# An antibody Fv against a DUF2283 domain-containing protein

A histidine in a surface loop stands out at this site on the target, a DUF2283 domain-containing protein, because both chains of the starting antibody converge on it. All structures and binding effects described here are estimates from modeling, and none has been tested by experiment.

Target sequence: MKLHVVYNKDGDIVAAARVDTTAPVRIRPNADEQAGHRAADVYVPAEYHHYDLAGVCQNLKVDVKSKSPDLKPKD

Starting antibody: VH: EVQLVESGGGLVQPGGSLRLSCAASGFTISDVFIHWVRQAPGKGLEWVAYINTDLDSISYADSVKGRFTISADTSKNTAYLQMNSLRAEDTAVYYCARLSGEYGSVQGLDYWGQGTLVTVSS VL: DIQMTQSPSSLSASVGDRVTITCRASQSVRTLVAWYQQKPGKAPKLLIYSASTLQSGVPSRFSGSRSGTDFTLTISSLQPEDFATYYCQQSHKLPLTFGQGTKVEIK

Backbone model:
Amino acid sequence: MKLHVVYNKDGDIVAAARVDTTAPVRIRPNADEQAGHRAADVYVPAEYHHYDLAGVCQNLKVDVKSKSPDLKPKD
Amino acid sequence: EVQLVESGGGLVQPGGSLRLSCAASGFTISDVFIHWVRQAPGKGLEWVAYINTDLDSISYADSVKGRFTISADTSKNTAYLQMNSLRAEDTAVYYCARLSGEYGSVQGLDYWGQGTLVTVSS
Amino acid sequence: DIQMTQSPSSLSASVGDRVTITCRASQSVRTLVAWYQQKPGKAPKLLIYSASTLQSGVPSRFSGSRSGTDFTLTISSLQPEDFATYYCQQSHKLPLTFGQGTKVEIK
């Protein structure tokens, strides 16, 4: 499962959309670079595949300390 | 009025197959996660599998991978659990349940069916 | 897999008693713990989700709390209809896992 996420400098997800290559139009949230936001495509680890988008935003964050943006649990 | 109704349980010999149905009413099954949870006689609850058709998301417990297949027919608002290569340890009441999904978060299984008994015995 | 270790396995109590059931997760599950009540021959019924949020229609004598990886279900004043088996369940990581259950019996 692949998501397009917008996250702040601490890794908190502020917007997310599913990356669906079968859709005729992709909806991707834009990163507000003036607010210090970043955007990335991330794979959801298999252990969290039972989350919907709201669940991802509420319970997971981007690991900003890793070289590639990966999802990890919030504290 | 949310409701889930399981059907398709019965007596089957080891190595046999059954297909369980989970008919939903009061909500659209494609919008939520539908889970199967089983309970062996006198035992606790064990998660088996889930499906969410909108997210193209399916997962299985290790104990049933390769033998069980979960699916849904959105036109009938019904989820299915195809159980093949059944074993004695698969004997249980099988429940389908909806993950609490009014606002789409992983909260709890808020509606359950009545359960359907699967007995695997020679 | 995350183990949910529930204690006690059973208890005997009288109507009016305060009953406490605990559940320990083998690793962090954040707040993603639910509690269920199950009566013989019936499906489980959701009581508490997100560790402490009461499900709609559940009596206020039920409450849930969290301290780290320890989760508690409390029945402040046990009623005759509360004799049942109670299960905790984590939904943080697959596979979803349940505690082994706590049977609450009349003394």

That histidine is target His50, in the loop running from Ala46 to Asp52. The site also includes the target's Arg18 on a strand, Gln58 and Asn59 in a helix, and Pro73 to Asp75 at the C-terminus. Numbering is sequential along each chain, with no antibody scheme applied. Each round is compared with the baseline, the best design up to that point.

## CDR-H2 and CDR-L3

Q: Heavy-chain Asp54, in CDR-H2, hydrogen-bonds through its backbone to target Arg18. What does Asp54Ser do?

A: The mutation is predicted to be harmless but no improvement, so the baseline stays. Serine makes the same backbone bond, which suggests that the acidic side chain contributes little.

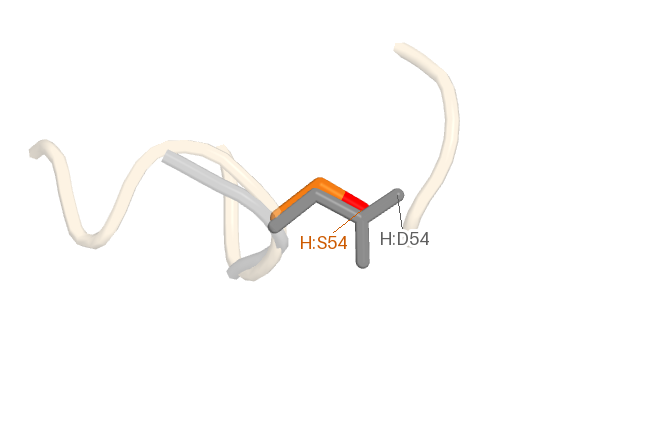
Heavy-chain Asp54Ser, with the old side chain gray and the new one orange; target residues, blue in these close-ups, are too distant to appear here. In every panel, a dashed line is a polar contact in that particular model; some don't hold up in repeat predictions, and the text doesn't count them.

Q: Light-chain Leu94, in CDR-L3, forms a backbone-to-backbone hydrogen bond with target Glu47 and rests against Glu47 and His50. How does Leu94Tyr fare?

A: Predicted affinity is far lower, and leucine stays. The model cannot place the antibody reliably, perhaps because the large ring crowds a spot where the two backbones meet.

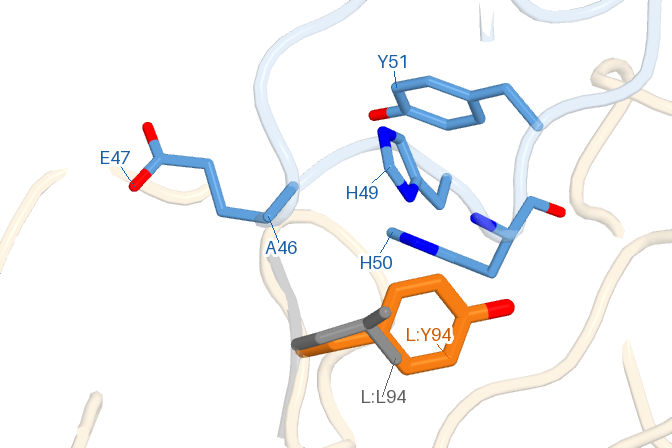
Light-chain Leu94Tyr, laid onto the earlier design's pose, with target Ala46, Glu47 and His49 to Tyr51.

Q: What happens if the same light-chain leucine, beside target Glu47 and His50, becomes acidic through Leu94Asp?

A: This is predicted to diminish binding sharply and is discarded. Again no dependable binding mode emerges. A negative charge next to target Glu47 is a plausible cause.

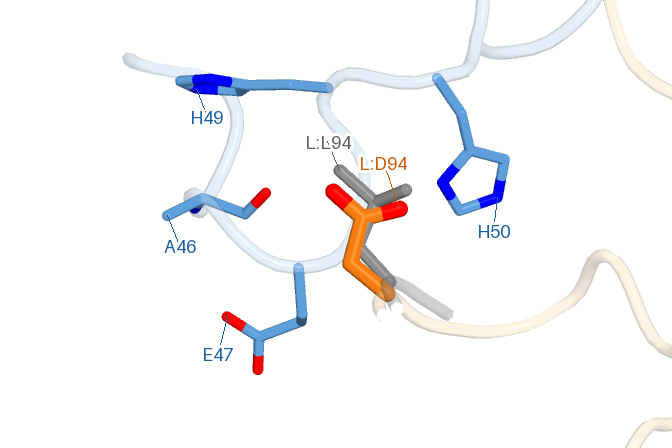
Light-chain Leu94Asp near target Ala46, Glu47, His49 and His50.

Q: Light-chain Ser91, also in CDR-L3, makes a backbone hydrogen bond to target His50. What is the effect of Ser91Ile?

A: It is predicted to boost binding and enters the baseline. The backbone bond persists, while light-chain Leu32 loses touch with target Asn59. These contacts do not explain the gain, though a branched hydrophobic side chain might brace the loop.

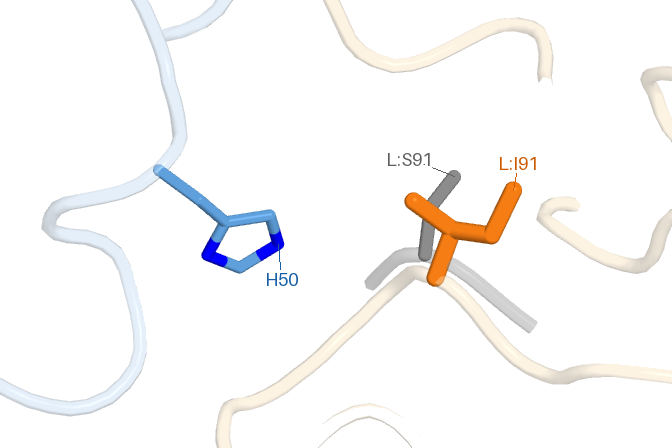
Light-chain Ser91Ile beside target His50.

Q: With light-chain Ile91 in place, light-chain Leu94 still bonds to the backbone of target Glu47 and lies against Glu47 and His50. How does Leu94Asp do in this setting?

A: It comes out behind in the prediction, though less severely than before, and is dropped. Aspartate keeps the Glu47 contacts and replaces packing against target His50 with a hydrogen bond. Nearby contacts shuffle, and heavy-chain Tyr50 loses its bond to target His49. The new bond probably cannot offset having like charges side by side.

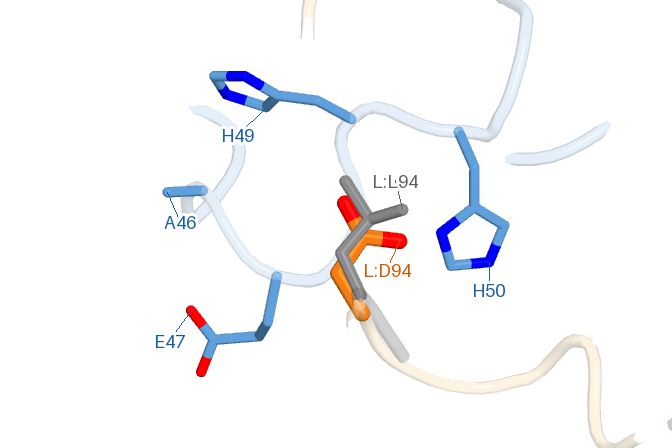
Light-chain Leu94Asp on the Ile91 background, with target Ala46, Glu47, His49 and His50.

## Around the histidine

Q: Heavy-chain Phe33, in CDR-H1, lies across target His50, Tyr51 and Asp52. What follows from Phe33Trp?

A: The mutation is predicted to destabilize the complex, so phenylalanine remains. Tryptophan touches the same residues and adds a hydrogen bond to the backbone of target His50. The contacts leave the loss unexplained, but the larger ring may fit less comfortably.

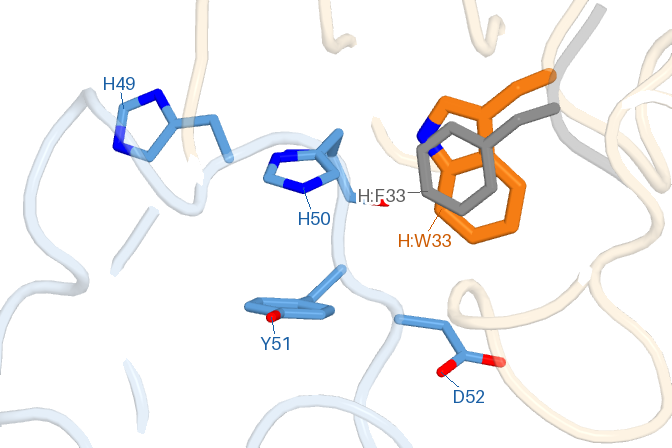
Heavy-chain Phe33Trp with target His49, His50, Tyr51 and Asp52.

Q: Light-chain Ile91 meets target His50 through a backbone hydrogen bond. How does Ile91Gln compare?

A: Predicted affinity is lower, and isoleucine is retained. Glutamine preserves the bond, and light-chain Leu32 gains contact with target Tyr51. Since serine, isoleucine and glutamine all make that bond, the difference may lie in how a nonpolar side chain packs within the antibody.

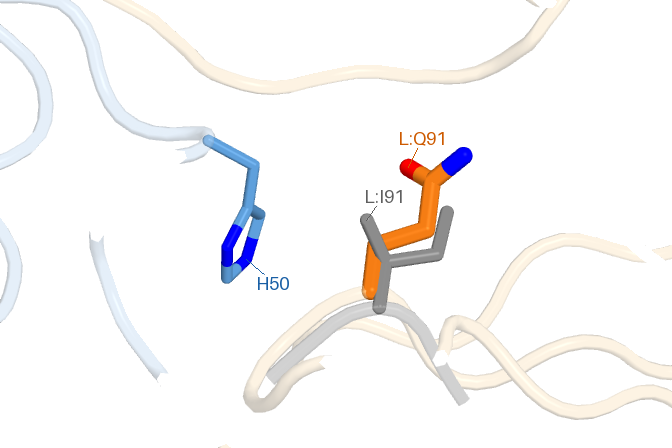
Light-chain Ile91Gln beside target His50.

Q: Light-chain Leu96, in CDR-L3, presses against target His50. What does Leu96Tyr bring?

A: It is predicted to be very harmful and is not kept. The modeled docking becomes uncertain. Tyrosine plausibly intrudes on the space that the histidine needs.

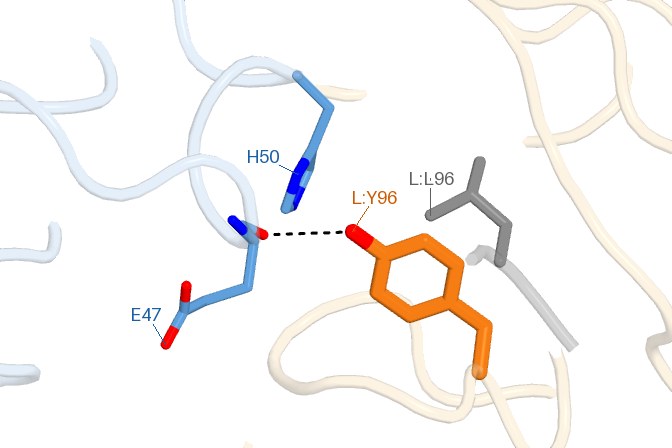
Light-chain Leu96Tyr near target Glu47 and His50.

## The helix, the tail and the neighboring loop

Q: Light-chain Arg30, in CDR-L1, hydrogen-bonds to target Asn59 and the backbone of Lys74, and lies against both residues. What is expected of Arg30Ser?

A: The change is predicted to diminish binding, so arginine stays. Serine only touches target Asp75. It is probably too short to bridge helix and tail, and it lacks a positive charge to complement the acidic C-terminus.

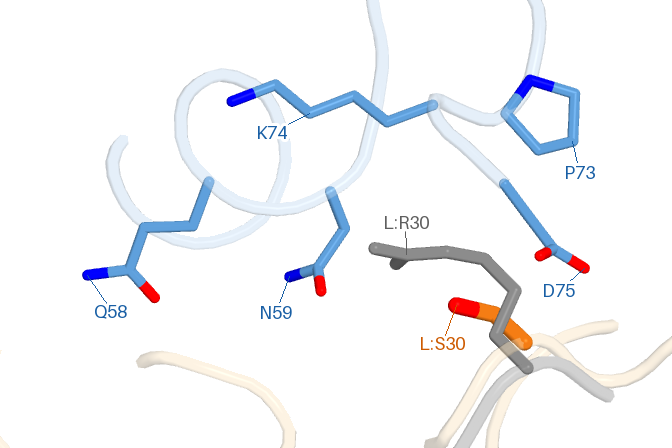
Light-chain Arg30Ser with target Gln58, Asn59 and Pro73 to Asp75.

Q: In CDR-H3, heavy-chain Tyr103 grazes target Ala54 and Gln58, and heavy-chain Val106 sits against target Tyr51. How do Tyr103Gly and Val106Leu perform together?

A: The pair comes out ahead in the prediction, and both join the baseline. Glycine has no persistent target contact, leucine still meets target Tyr51, and light-chain Leu32 regains target Asn59. Removing a little-used ring may let the loop settle, or leucine may cover the tyrosine better. Neither mutation is tested alone, so the credit cannot be assigned.

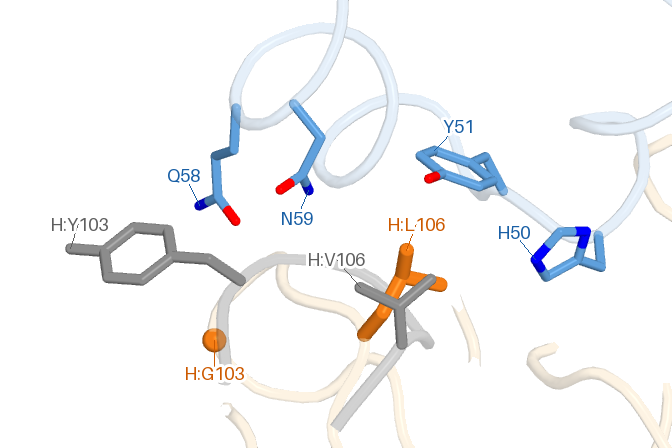
Heavy-chain Val106Leu and Tyr103Gly with target His50, Tyr51, Gln58 and Asn59.

Q: Light-chain Leu94 still pairs with the backbone of target Glu47 and leans on Glu47 and His50. What if Leu94Gly removes its side chain?

A: Predicted affinity is essentially unchanged, and the baseline keeps leucine. Glycine loses the packing but holds the backbone bond. Among other shifts, heavy-chain Asp56 gains a salt bridge with target Arg18. The leucine side chain thus seems dispensable, and the trouble with tyrosine and aspartate likely comes from the bulk or charge they add.

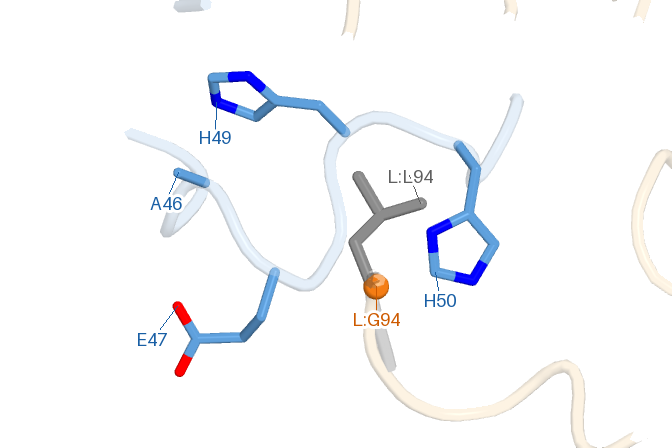
Light-chain Leu94Gly near target Ala46, Glu47, His49 and His50.

Q: Light-chain Arg30 spans target Asn59 and Lys74 with hydrogen bonds and packing. What does Arg30Phe do?

A: It is predicted to destabilize the complex greatly and is set aside. No trustworthy pose results. Phenylalanine has bulk, but like serine it presumably cannot replace arginine's charge and far-reaching hydrogen bonds.

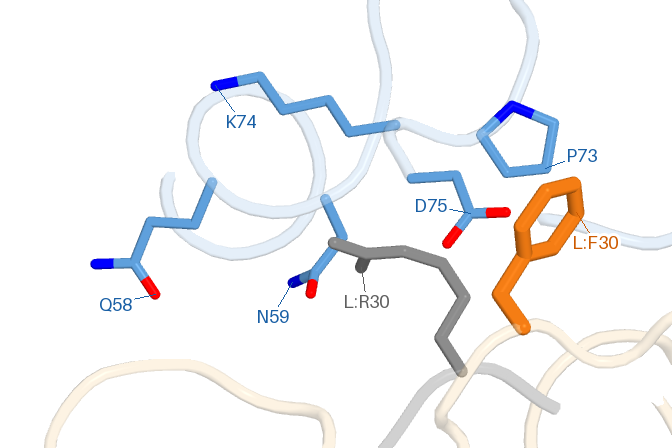
Light-chain Arg30Phe with target Gln58, Asn59 and Pro73 to Asp75.

Q: Light-chain Leu32, in CDR-L1, touches target Asn59. How does Leu32Trp fare?

A: The mutation is predicted to be harmful, so leucine remains. Tryptophan hydrogen-bonds to target Tyr51 and Asn59 and lies against Gln58 and Asn59. However, light-chain Arg30 trades its Lys74 backbone bond and Asn59 packing for other bonds, and heavy-chain Phe33 loses target Asp52. The large ring may gain its contacts by disturbing better ones.

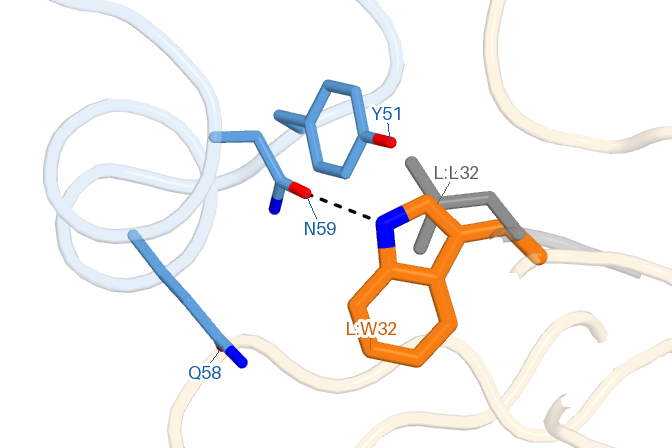
Light-chain Leu32Trp with target Tyr51, Gln58 and Asn59.

## The heavy-chain face and CDR-L1

Q: Heavy-chain Tyr50, in CDR-H2, hydrogen-bonds to the backbone of target His49 and His50 and rests on His50. What is the result of Tyr50Thr?

A: It is predicted to stabilize the complex and becomes part of the baseline. Threonine makes no lasting target contact, and light-chain Leu32 lets go of target Asn59. However, heavy-chain Phe33 reaches target His49, heavy-chain Asp56 forms a salt bridge with target Arg18, and the heavy-chain Gly103 backbone bonds to target Gln58. The smaller residue may allow the whole heavy chain to seat better.

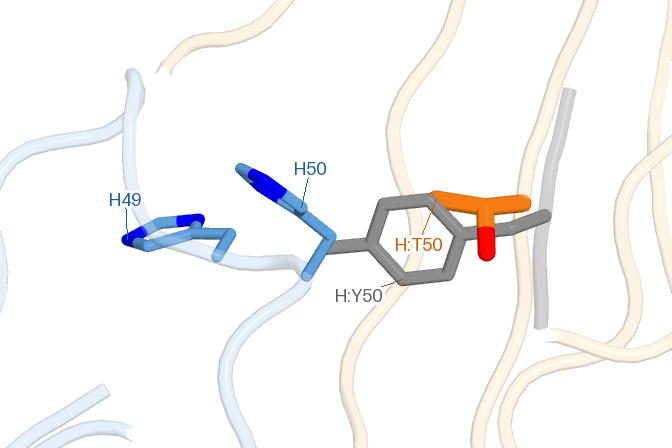
Heavy-chain Tyr50Thr beside target His49 and His50.

Q: Heavy-chain Asp56 pairs with target Arg18, while light-chain Arg30 bonds to and lies against target Asn59 and Lys74. What happens with heavy-chain Asp56Tyr plus light-chain Arg30Ala?

A: Predicted affinity is much lower, and neither is kept. Tyrosine merely rests on target Arg18, and alanine touches only target Asp75. Polar anchors disappear on both flanks of the site, and either loss could contribute.

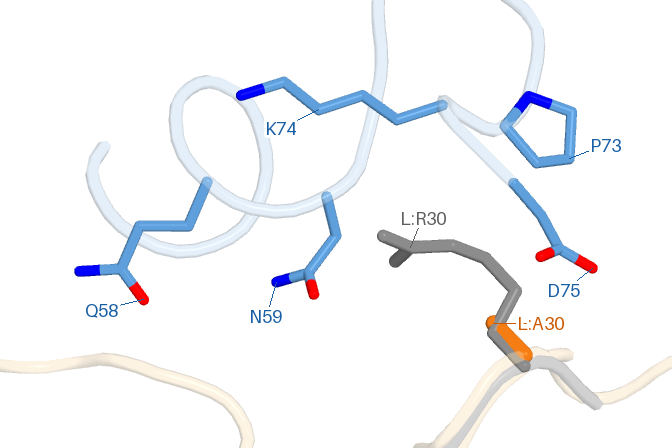
Light-chain Arg30Ala, one of this round's two mutations, with target Gln58, Asn59 and Pro73 to Asp75.

Q: Light-chain Arg30 holds target Asn59 and Lys74, and the light-chain Ile91 backbone bonds to target His50. How do Arg30Glu and Ile91His do together?

A: They come out far behind in the prediction, leaving the baseline as it is. Histidine keeps the backbone bond. Glutamate lies against target Pro73 and Asp75 and bonds to the Asp75 backbone, but loses Asn59 and Lys74. An acid beside the acidic tail and a polar residue replacing isoleucine could both be costly.

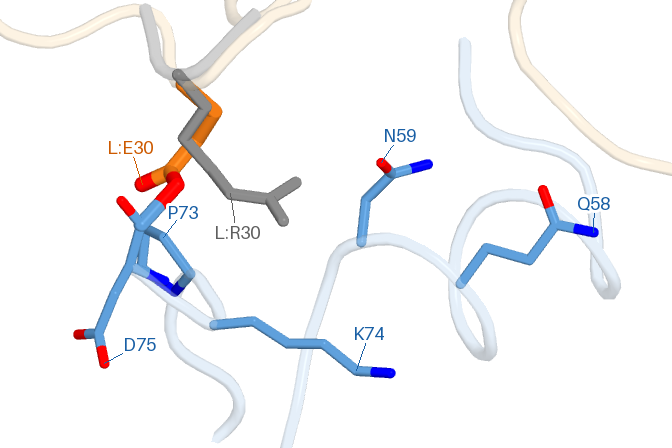
Light-chain Arg30Glu, shown without the accompanying Ile91His, near target Gln58, Asn59 and Pro73 to Asp75.

Q: Heavy-chain Phe33 now covers target His49 through Asp52, and light-chain Arg30 still links target Asn59 and Lys74. What comes of heavy-chain Phe33Tyr with light-chain Arg30Asp?

A: The combination is predicted to diminish binding severely and is rejected. The model finds no convincing placement. Losing arginine is a likely factor, given the earlier rounds, but the effect of tyrosine's hydroxyl cannot be separated out.

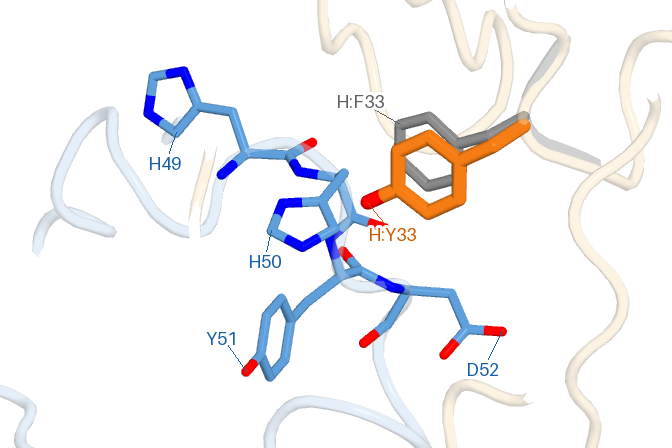
Heavy-chain Phe33Tyr, laid onto the earlier design's pose, with target His49 to Asp52.

## The whole interface

The best design carries heavy-chain Tyr50Thr, Tyr103Gly and Val106Leu with light-chain Ser91Ile. Its predicted affinity is far higher than that of the starting antibody, and its interface is modeled with confidence.

Final antibody: VH: EVQLVESGGGLVQPGGSLRLSCAASGFTISDVFIHWVRQAPGKGLEWVATINTDLDSISYADSVKGRFTISADTSKNTAYLQMNSLRAEDTAVYYCARLSGEGGSLQGLDYWGQGTLVTVSS VL: DIQMTQSPSSLSASVGDRVTITCRASQSVRTLVAWYQQKPGKAPKLLIYSASTLQSGVPSRFSGSRSGTDFTLTISSLQPEDFATYYCQQIHKLPLTFGQGTKVEIK

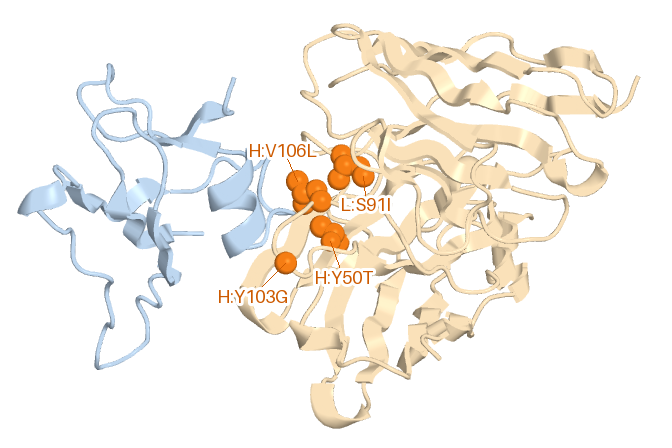
The final complex, with the target pale blue, the antibody pale orange and side chains that differ from the start as orange spheres.

Around target His50 and Tyr51, the predictions favor nonpolar side chains of moderate size: heavy-chain Phe33 and light-chain Leu96, with light-chain Ile91 alongside. Heavy-chain Leu106 and Gly103 are favored as a pair, and the smaller heavy-chain Thr50 is preferred to tyrosine despite making no steady contact.

At target Glu47, light-chain position 94 supplies a backbone bond, for which leucine or glycine serves. Charged residues flank the core. Light-chain Arg30 links target Asn59 to Lys74, and every design without it is predicted to bind less well. Light-chain Lys93 pairs with target Glu47 and heavy-chain Asp56 with target Arg18, although neither is tested alone.

The predictions argue against tyrosine at light-chain 94 or 96, tryptophan at heavy-chain 33 or light-chain 32, glutamine at light-chain 91 and aspartate beside target Glu47. On this surface, they favor a comfortable fit over extra hydrogen bonds from bulky side chains.